# Changes to a nanobody against a putative phage-related protein

The starting design was a 122-residue nanobody modelled against a putative phage-related protein from Bacillales.

Target sequence: MDKLRDPEIRSVLIDQLITEYSNSSETLIINEMSVSQGVSRVDVAVLNGIMQGYEIKSESDKLVRLPLQVNEYNKVFERMTIVTADNYLEDVRKIIPSWWGIIKVSNKKGIASLRTVKKGRLNPSLDPLALAQLLWRDEAVDLLKKRGLEKGILSKPKREIYKRIAESIKAEELKLEVNQILKTRKGWRGQLLP

Starting design: QVQLQESGGGLVQAGGSLRLSCTTSGFTEYLLYVSWFRQAPGEEREFVGAIQPYGGKTYYADSVKGRFTISRDNAKNTFYLQMNSLKTEDTAVYYCAASNGLRVGGVVAEYWGQGTQVTVSS

Backbone model:
């Protein structure tokens, strides 16, 4: 039997997430969500009132990038879960923060079997600049207008808009606004029946 | 980022077959679904079917199930809609769409092609 690779694990993970949230039409599942303006991409994100990320490490992956990924994901995700091949379980425990959850992947004759080893907890600290940078320019401008903070901003580059958001709105409030904006993002509102 | 272009539309007699193509460009590795929709004149756009690029899992509307098949080119840039046993009510503009996200219970269509006309004559 060949090793399980990312696509096999990802397909099973997404199917389980769809089932888990089957009673919530508001839940959005995003493949390869960019964070830190494209510096990193989490394998799967779930937006359902909080922002949750899932990072997949298959048997064929290397863990050398994981510490960098952890640093970037911790800035924006309220919950993180690593989905790891069994051979990496102990190594992963030494790299991820204690608040991350762990799902172990078993290879059952070429089919991925996922089992929760540890449920995650909420992220103790978020970065308001990184949160703001998840927004499109129009969304960021609209957020500032909603709060009456848009004076002098309409002609400024995106970096200045994000900076004003980060300086004016605390992370605890900002995460709620960003989550709602992303869930209702215009390009993501199409609906289909499988 | 992702751009889509449909081709392969045209006239076909009822009972016939036609294959549509959706050529994708950009970051196709990140697509969660590639979907087909259709819209007849005066009607709302309706879901036809979708494929997950990872694993190849497919989904079809009841009205086309068993007659239409979605597949992917091994080169990974082209997705196909094979339409068999065509009926006059299949006449519509067919669109391909894609997204790297989904809403539970459905597929999010973030990127759209311009559409290709399919006309089924009796």
């Amino acid at each position: 039997m060949d090793k399980l690779r990312d696509p096999e694990i990802r397909s099973v993970l997404i199917d389980q997430l769809i089932t888990e949230y089957s009673n919530s039409s508001e839940t959005l599942i995003i493949n390869e969500m960019s964070v830190s303006q494209g510096v990193s991409r989490v394998d799967v994100a779930v937006l359902n009132g909080i922002m949750q990320g899932y990072e997949i490490k298959s048997e064929s992956d290397k863990l050398v990038r994981l510490p960098l990924q952890v640093n970037e994901y911790n800035k924006v995700f309220e919950r993180m879960t690593i989905v790891t091949a069994d051979n990496y379980l102990e190594d992963v425990r030494k790299i991820i923060p204690s608040w991350w959850g762990i799902i172990k992947v078993s290879n059952k004759k070429g089919i991925a079997s996922l089992r929760t080893v540890k449920k995650g907890r909420l992220n103790p600290s978020l970065d308001p600049l990184a949160l703001a940078q998840l927004l499109w320019r129009d969304e960021a401008v609209d957020l500032l207008k909603k709060r009456g903070l848009e004076k002098g901003i309409l002609s400024k580059p995106k970096r200045e808009i994000y900076k004003r958001i980060a300086e004016s709105i605390k992370a605890e409030e900002l995460k709620l606004e960003v989550n709602q904006i992303l869930k209702t993002r215009k390009g993501w509102r199409g609906q289909l029946l499988p | 980022q992702v751009q889509l272009q449909e081709s392969g539309g045209g006239l076909v007699q009822a009972g016939g077959s036609l294959r549509l193509s959706c050529t994708t460009s950009g970051f196709t590795e990140y697509l969660l679904y590639v979907s087909w929709f259709r819209q007849a004149p005066g009607e709302e756009r309706e879901f036809v079917g979708a494929i997950q690029p990872y694993g190849g899992k497919t989904y079809y509307a009841d009205s086309v199930k068993g007659r239409f098949t979605i597949s992917r080119d091994n080169a990974k840039n082209t997705f196909y809609l094979q339409m068999n046993s065509l009926k006059t009510e299949d006449t519509a503009v067919y669109y391909c769409a894609a997204s790297n996200g989904l809403r539970v219970g459905g597929v999010v269509a973030e990127y759209w092609g311009q559409g290709t006309q399919v006309t089924v004559s009796s």

Every structure and outcome here was computed, and no affinity was measured. Numbering runs sequentially along each chain, without an antibody scheme.

The binder sat mainly on its CDR3 loop, where Asn100, Leu102 and Val104 formed backbone hydrogen bonds with Asn31, Ile29 and Thr27 of a target strand. Leu102 and Val104 also leaned against Ile18 of a neighbouring target helix. From CDR1, Tyr30 and Leu32 gathered around target Asn31, while Tyr54 of CDR2 met target Pro7 and Arg10.

## Round 1: Val104Ser

Binder Val104 rested against target Ile18, Tyr21, Ser22, Thr27 and Ile29, between helix and strand. Predicted binding under Val104Ser was impaired, and the starting design remained the current lead. The variant could not be placed reliably, perhaps because a small hydroxyl side chain suited this largely nonpolar site poorly.

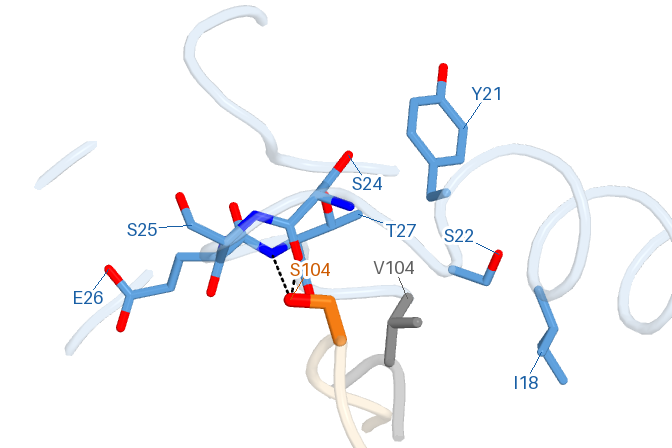
Val104Ser, with the old side chain gray, the new one orange, and target residues including Ile18, Tyr21 and Thr27 blue. These views use one predicted model apiece and draw its polar contacts as dashes; only those that persist from model to model count as bonds in the text.

## Round 2: Val107Asp

Val107, further along CDR3, only grazed target Gly190 and Gln191. Compared with the current lead, the binder carrying Val107Asp showed a loss of predicted affinity. No dependable complex emerged, and the faint original contacts did not explain the loss.

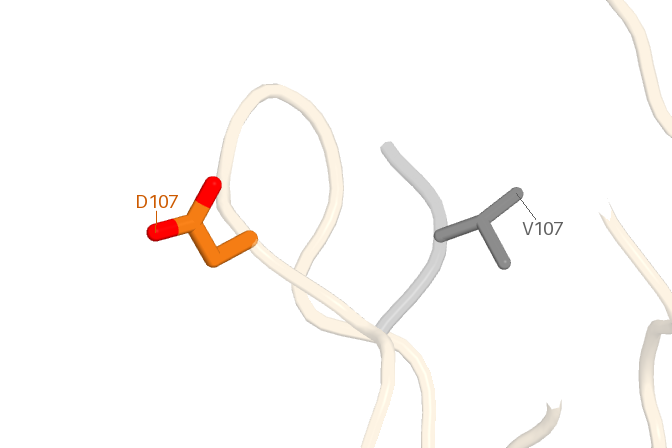
Val107Asp, with the old binder laid onto the new pose and no target residue near enough to draw.

## Round 3: Val104Ala

Alanine trimmed the branches with which binder Val104 met target Ile18 and Ile29. The model estimated that Val104Ala diminished binding. The binder's placement became uncertain, suggesting that a nonpolar side chain also needed enough volume to fill the site.

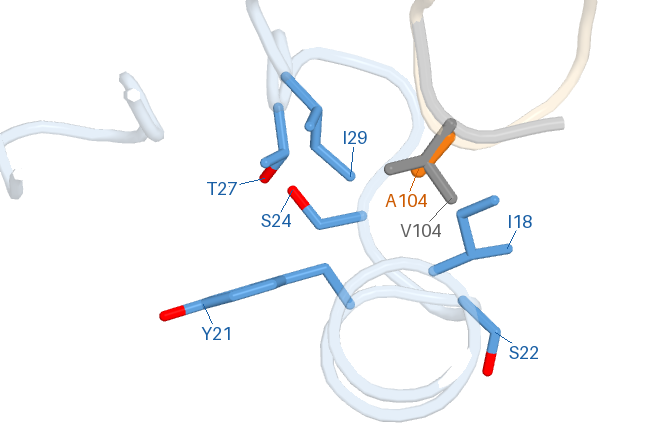
Val104Ala beside target Ile18, Tyr21, Thr27 and Ile29.

## Round 4: Leu102Pro

Binder Leu102 lay against target Ile18 and Ile29 and shared a backbone hydrogen bond with the latter. After Leu102Pro, the binder was expected to lose affinity relative to the current lead. No trustworthy arrangement was found. Proline lacks an amide hydrogen and restricts the backbone, so it probably disturbed the strand pairing while giving up leucine's reach.

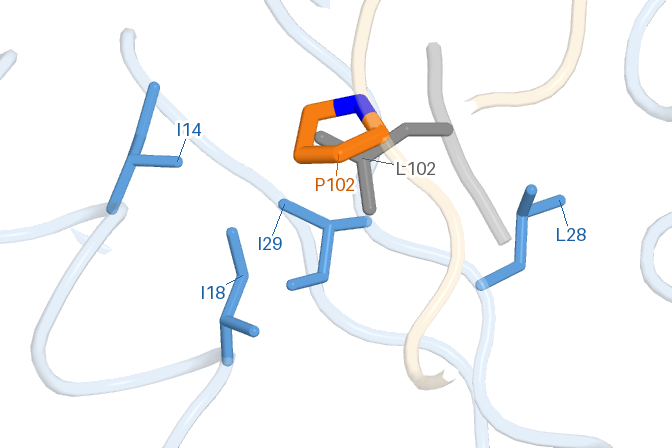
Leu102Pro with target Ile14, Ile18, Leu28 and Ile29.

## Round 5: Val104Phe

This change put an aromatic ring where binder Val104 met target Ile18, Tyr21 and Ile29. Val104Phe left the nanobody a weaker binder in the prediction. Its contacts could not be assigned reliably, but the broad, rigid ring may have been the wrong shape for the space between helix and strand.

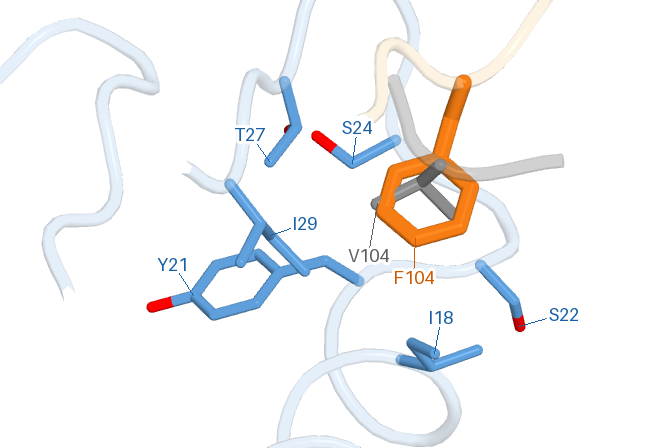
Val104Phe near target Ile18, Tyr21, Ser22 and Ile29.

## Round 6: Asn100Ile

Binder Asn100 touched target Asn31 and hydrogen-bonded to its backbone through both main chain and side chain. With Asn100Ile, the design was predicted to be a poorer binder than the current lead. The modelled complex was unreliable. Isoleucine's side chain cannot form hydrogen bonds, which plausibly loosened this end of the pairing.

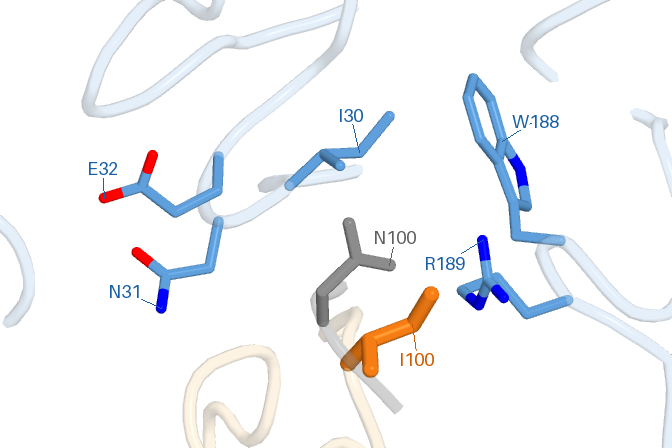
Asn100Ile with target Ile30, Asn31, Glu32 and Trp188.

## Round 7: Gln52Asn

Gln52 in the binder's CDR2 brushed Ser11, Ile14 and Asp15 on the target helix. Predicted binding under Gln52Asn was roughly preserved, and the change was not kept.

The shorter amide still skimmed target Ser11 and Asp15. Binder Tyr54 gained contact with target Ser11, while binder Arg103 lost its contact with target Ser25 and its hydrogen bond to the Trp188 backbone. Position 52 seemed peripheral enough to tolerate a conservative change.

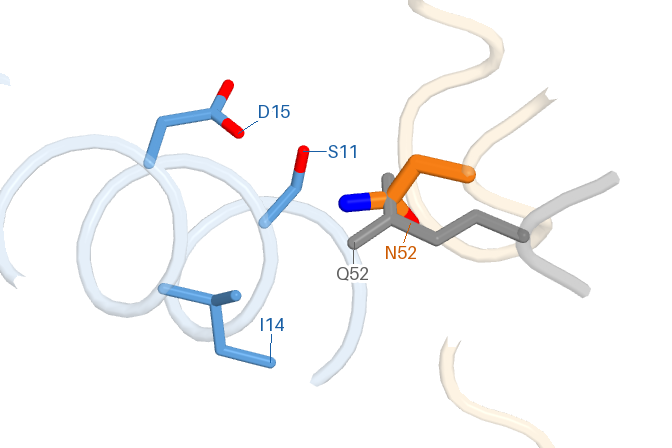
Gln52Asn beside target Ser11, Ile14 and Asp15.

## Round 8: Val104His

Histidine brought a polar ring to the place where binder Val104 touched target Tyr21, Ser22 and Thr27. Against the current lead, the binder carrying Val104His showed lower computed affinity. It had no well-defined position on the target, and both the ring's shape and its polarity may have counted against it.

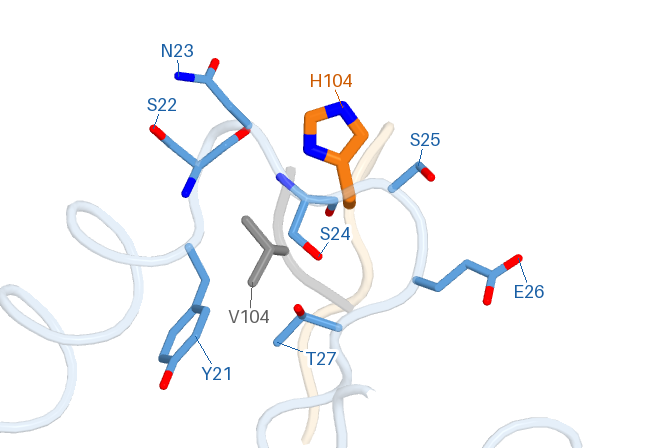
Val104His with the target stretch from Tyr21 to Thr27.

## Round 9: Val104Gln

Glutamine offered a flexible amide in place of binder Val104 and its contacts with target Ile18 and Ile29. The calculation estimated that Val104Gln reduced binding. The docking was again uncertain. Burying an amide among hydrocarbon side chains probably cost hydrogen bonds to water that the site could not replace.

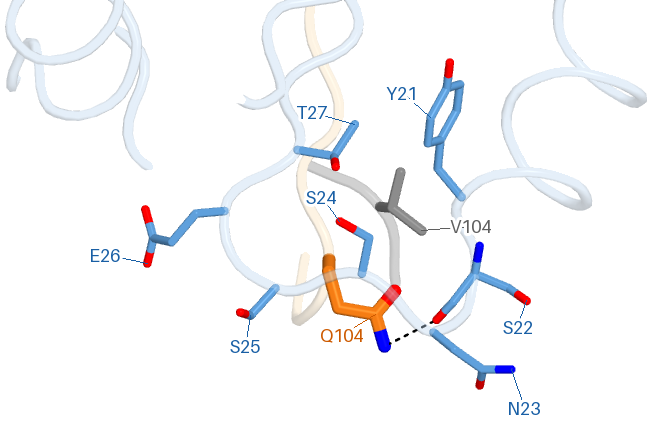
Val104Gln near target Tyr21, Ser22, Ser24 and Thr27.

## Round 10: Arg103Tyr

Binder Arg103 touched target Ser25 and hydrogen-bonded to the backbones of target Lys183 and Trp188. After Arg103Tyr, the binder was expected to gain affinity, and this variant became the current lead.

Tyr103 kept a hydrogen bond to the Lys183 backbone and settled against target Glu26, Leu28, Arg189 and Leu192. The ring probably covered the nonpolar parts of this surface better than arginine, while its hydroxyl supplied the polar link. CDR1 also shifted: binder Leu31 took over from Tyr30 in hydrogen-bonding to target Asn31 and met target Arg10, while binder Tyr30 and Leu32 released target Glu32 and Ile14, respectively.

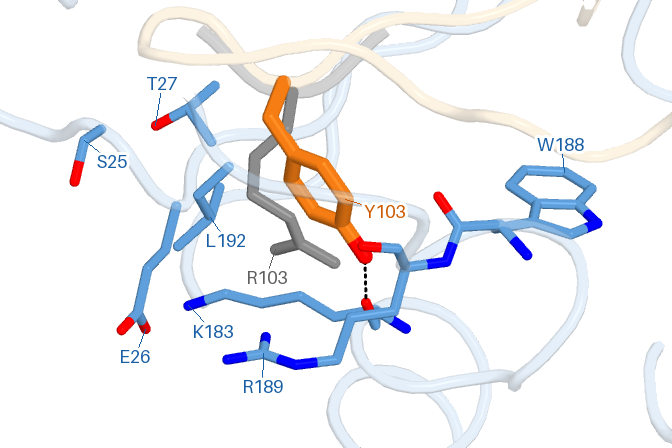
Arg103Tyr with target Glu26, Lys183, Trp188, Arg189 and Leu192.

## Round 11: Ala109Leu

In the lead carrying Tyr103, binder Ala109 lightly touched target Gly190. Ala109Leu left the nanobody a far weaker binder by prediction. No credible complex was obtained. Leucine may have crowded the target loop around Gly190, though the slight original contact did not establish a cause.

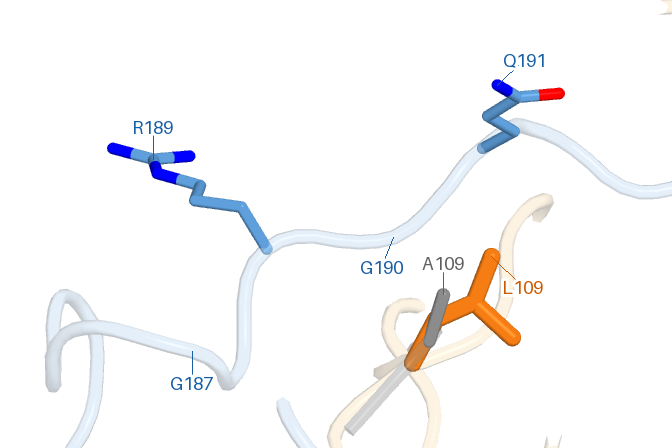
Ala109Leu beside target Gly187, Arg189, Gly190 and Gln191.

## Round 12: Val104Glu

Binder Val104 still sat among target Ile18, Tyr21, Thr27 and Ile29. With Val104Glu, the design was predicted to bind much more poorly than the current lead. Its placement was unresolved. A carboxylate is costly to strip of water, which likely made it a poor match for this hydrophobic site.

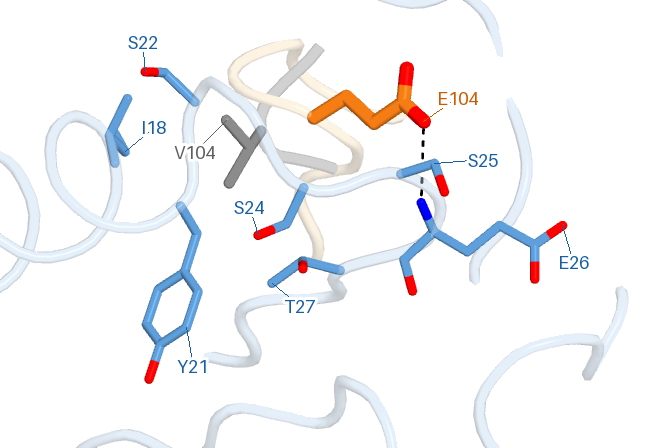
Val104Glu with target Ile18, Tyr21, Glu26 and Thr27.

## Round 13: Asn100Asp

Aspartate kept the shape of binder Asn100, which hydrogen-bonded to the target Asn31 backbone, but added a charge. Modelled binding under Asn100Asp was severely impaired. The prediction gave no usable contacts. Like isoleucine, charged aspartate lacks a side-chain hydrogen bond donor, suggesting that asparagine's amide was important here.

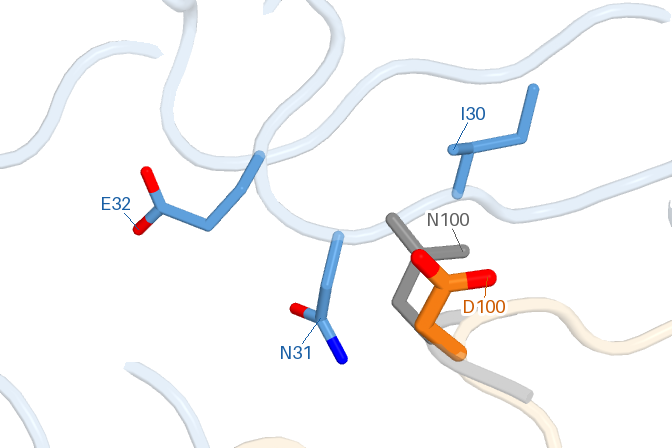
Asn100Asp beside target Ile30, Asn31 and Glu32.

## Round 14: Gly101Lys

Binder Gly101, having no side chain, made only glancing contact with target Ile29 and Ile30. Compared with the current lead, the binder carrying Gly101Lys showed a large gain in predicted affinity. Gly101Lys/Arg103Tyr was carried forward.

Lys101 lay against target Ile30 and Trp188. Its long hydrocarbon stem probably filled space that glycine had left empty, and replacing glycine may also have steadied the loop. No salt bridge appeared to account for the gain. In CDR1, Tyr30 regained its links to target Asn31 and Glu32, Leu32 met target Ile29, and Leu31 gave up its recent contacts.

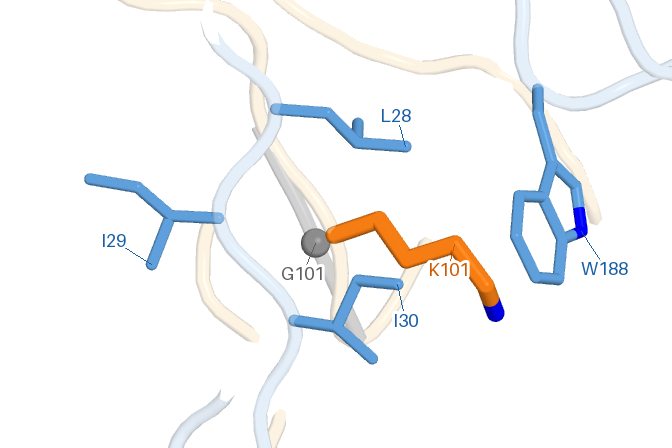
Gly101Lys with target Leu28, Ile29, Ile30 and Trp188.

## Round 15: Val104Ile

Isoleucine added a carbon to binder Val104, which touched target Ile18, Tyr21, Thr27 and Ile29. The model estimated that Val104Ile boosted binding, making Gly101Lys/Arg103Tyr/Val104Ile the current lead.

Ile104 contacted target Ile18, Tyr21, Ser22 and Thr27, and its backbone now paired with Glu26 as well as Thr27. Binder Leu32, Tyr54 and Lys101 picked up target Ile30, Arg10 and Leu28, respectively, while binder Tyr33, Phe37 and Phe47 lost contact with the target's C-terminal tail. Isoleucine likely filled the site more fully while keeping valine's branched, aliphatic character, which every other replacement had lacked.

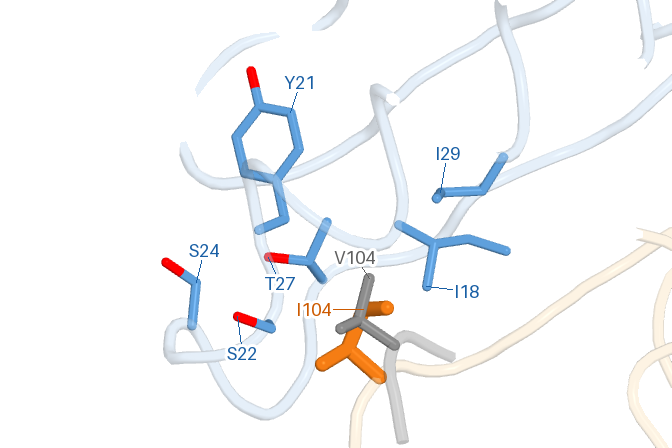
Val104Ile among target Ile18, Tyr21, Ser22, Thr27 and Ile29.

## Round 16: Glu110Met

Binder Glu110, near the end of CDR3, rested against target Trp188. After Glu110Met, the binder was expected to show a large loss of affinity, and the current lead stood.

Met110 scarcely reached Trp188. Binder Ile104 gained contact with target Ser24 but lost its backbone bond to Glu26, and binder Leu32 and Lys101 parted from target Ile30 and Leu28. Glutamate may have helped hold the loop in position, although these shifts only partly explained so large a drop.

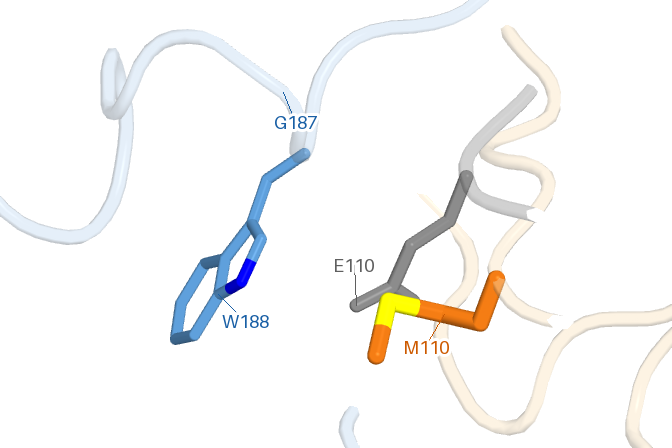
Glu110Met beside target Gly187 and Trp188.

## Gly101Lys/Arg103Tyr/Val104Ile

The best design overall carried these three CDR3 changes and was predicted to bind far better than the start, with a confidently modelled interface.

Final design: QVQLQESGGGLVQAGGSLRLSCTTSGFTEYLLYVSWFRQAPGEEREFVGAIQPYGGKTYYADSVKGRFTISRDNAKNTFYLQMNSLKTEDTAVYYCAASNKLYIGGVVAEYWGQGTQVTVSS

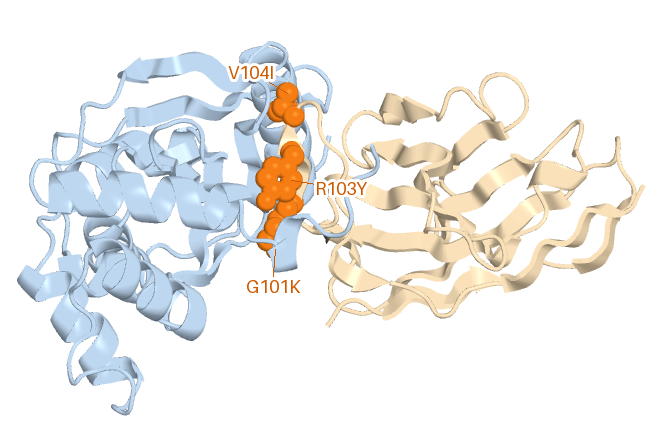
The whole final complex, with the target pale blue, the binder pale orange, and the side chains changed by Gly101Lys/Arg103Tyr/Val104Ile as orange spheres.

The predictions favored a binder whose CDR3 residues 100 to 104 paired with the target backbone from Glu26 to Asn31 and covered the surfaces on either side. Toward the target helix bearing Ile18 and Tyr21, they favored branched aliphatic side chains: leucine at 102, and isoleucine ahead of valine at 104. Toward target Leu28, Ile30 and the Lys183 to Arg189 stretch, they favored long or broad side chains with polar tips: lysine at 101 and tyrosine at 103. Asparagine was preferred at 100, probably for its hydrogen-bonding amide.

Further along the binder, the predictions favored keeping Val107, the small Ala109, whose backbone bonded to target Arg189 in the final complex, and Glu110 against target Trp188. The changes they disfavored were isoleucine or aspartate at 100, proline at 102, aspartate at 107, leucine at 109, methionine at 110, and undersized, polar, charged or aromatic side chains at 104.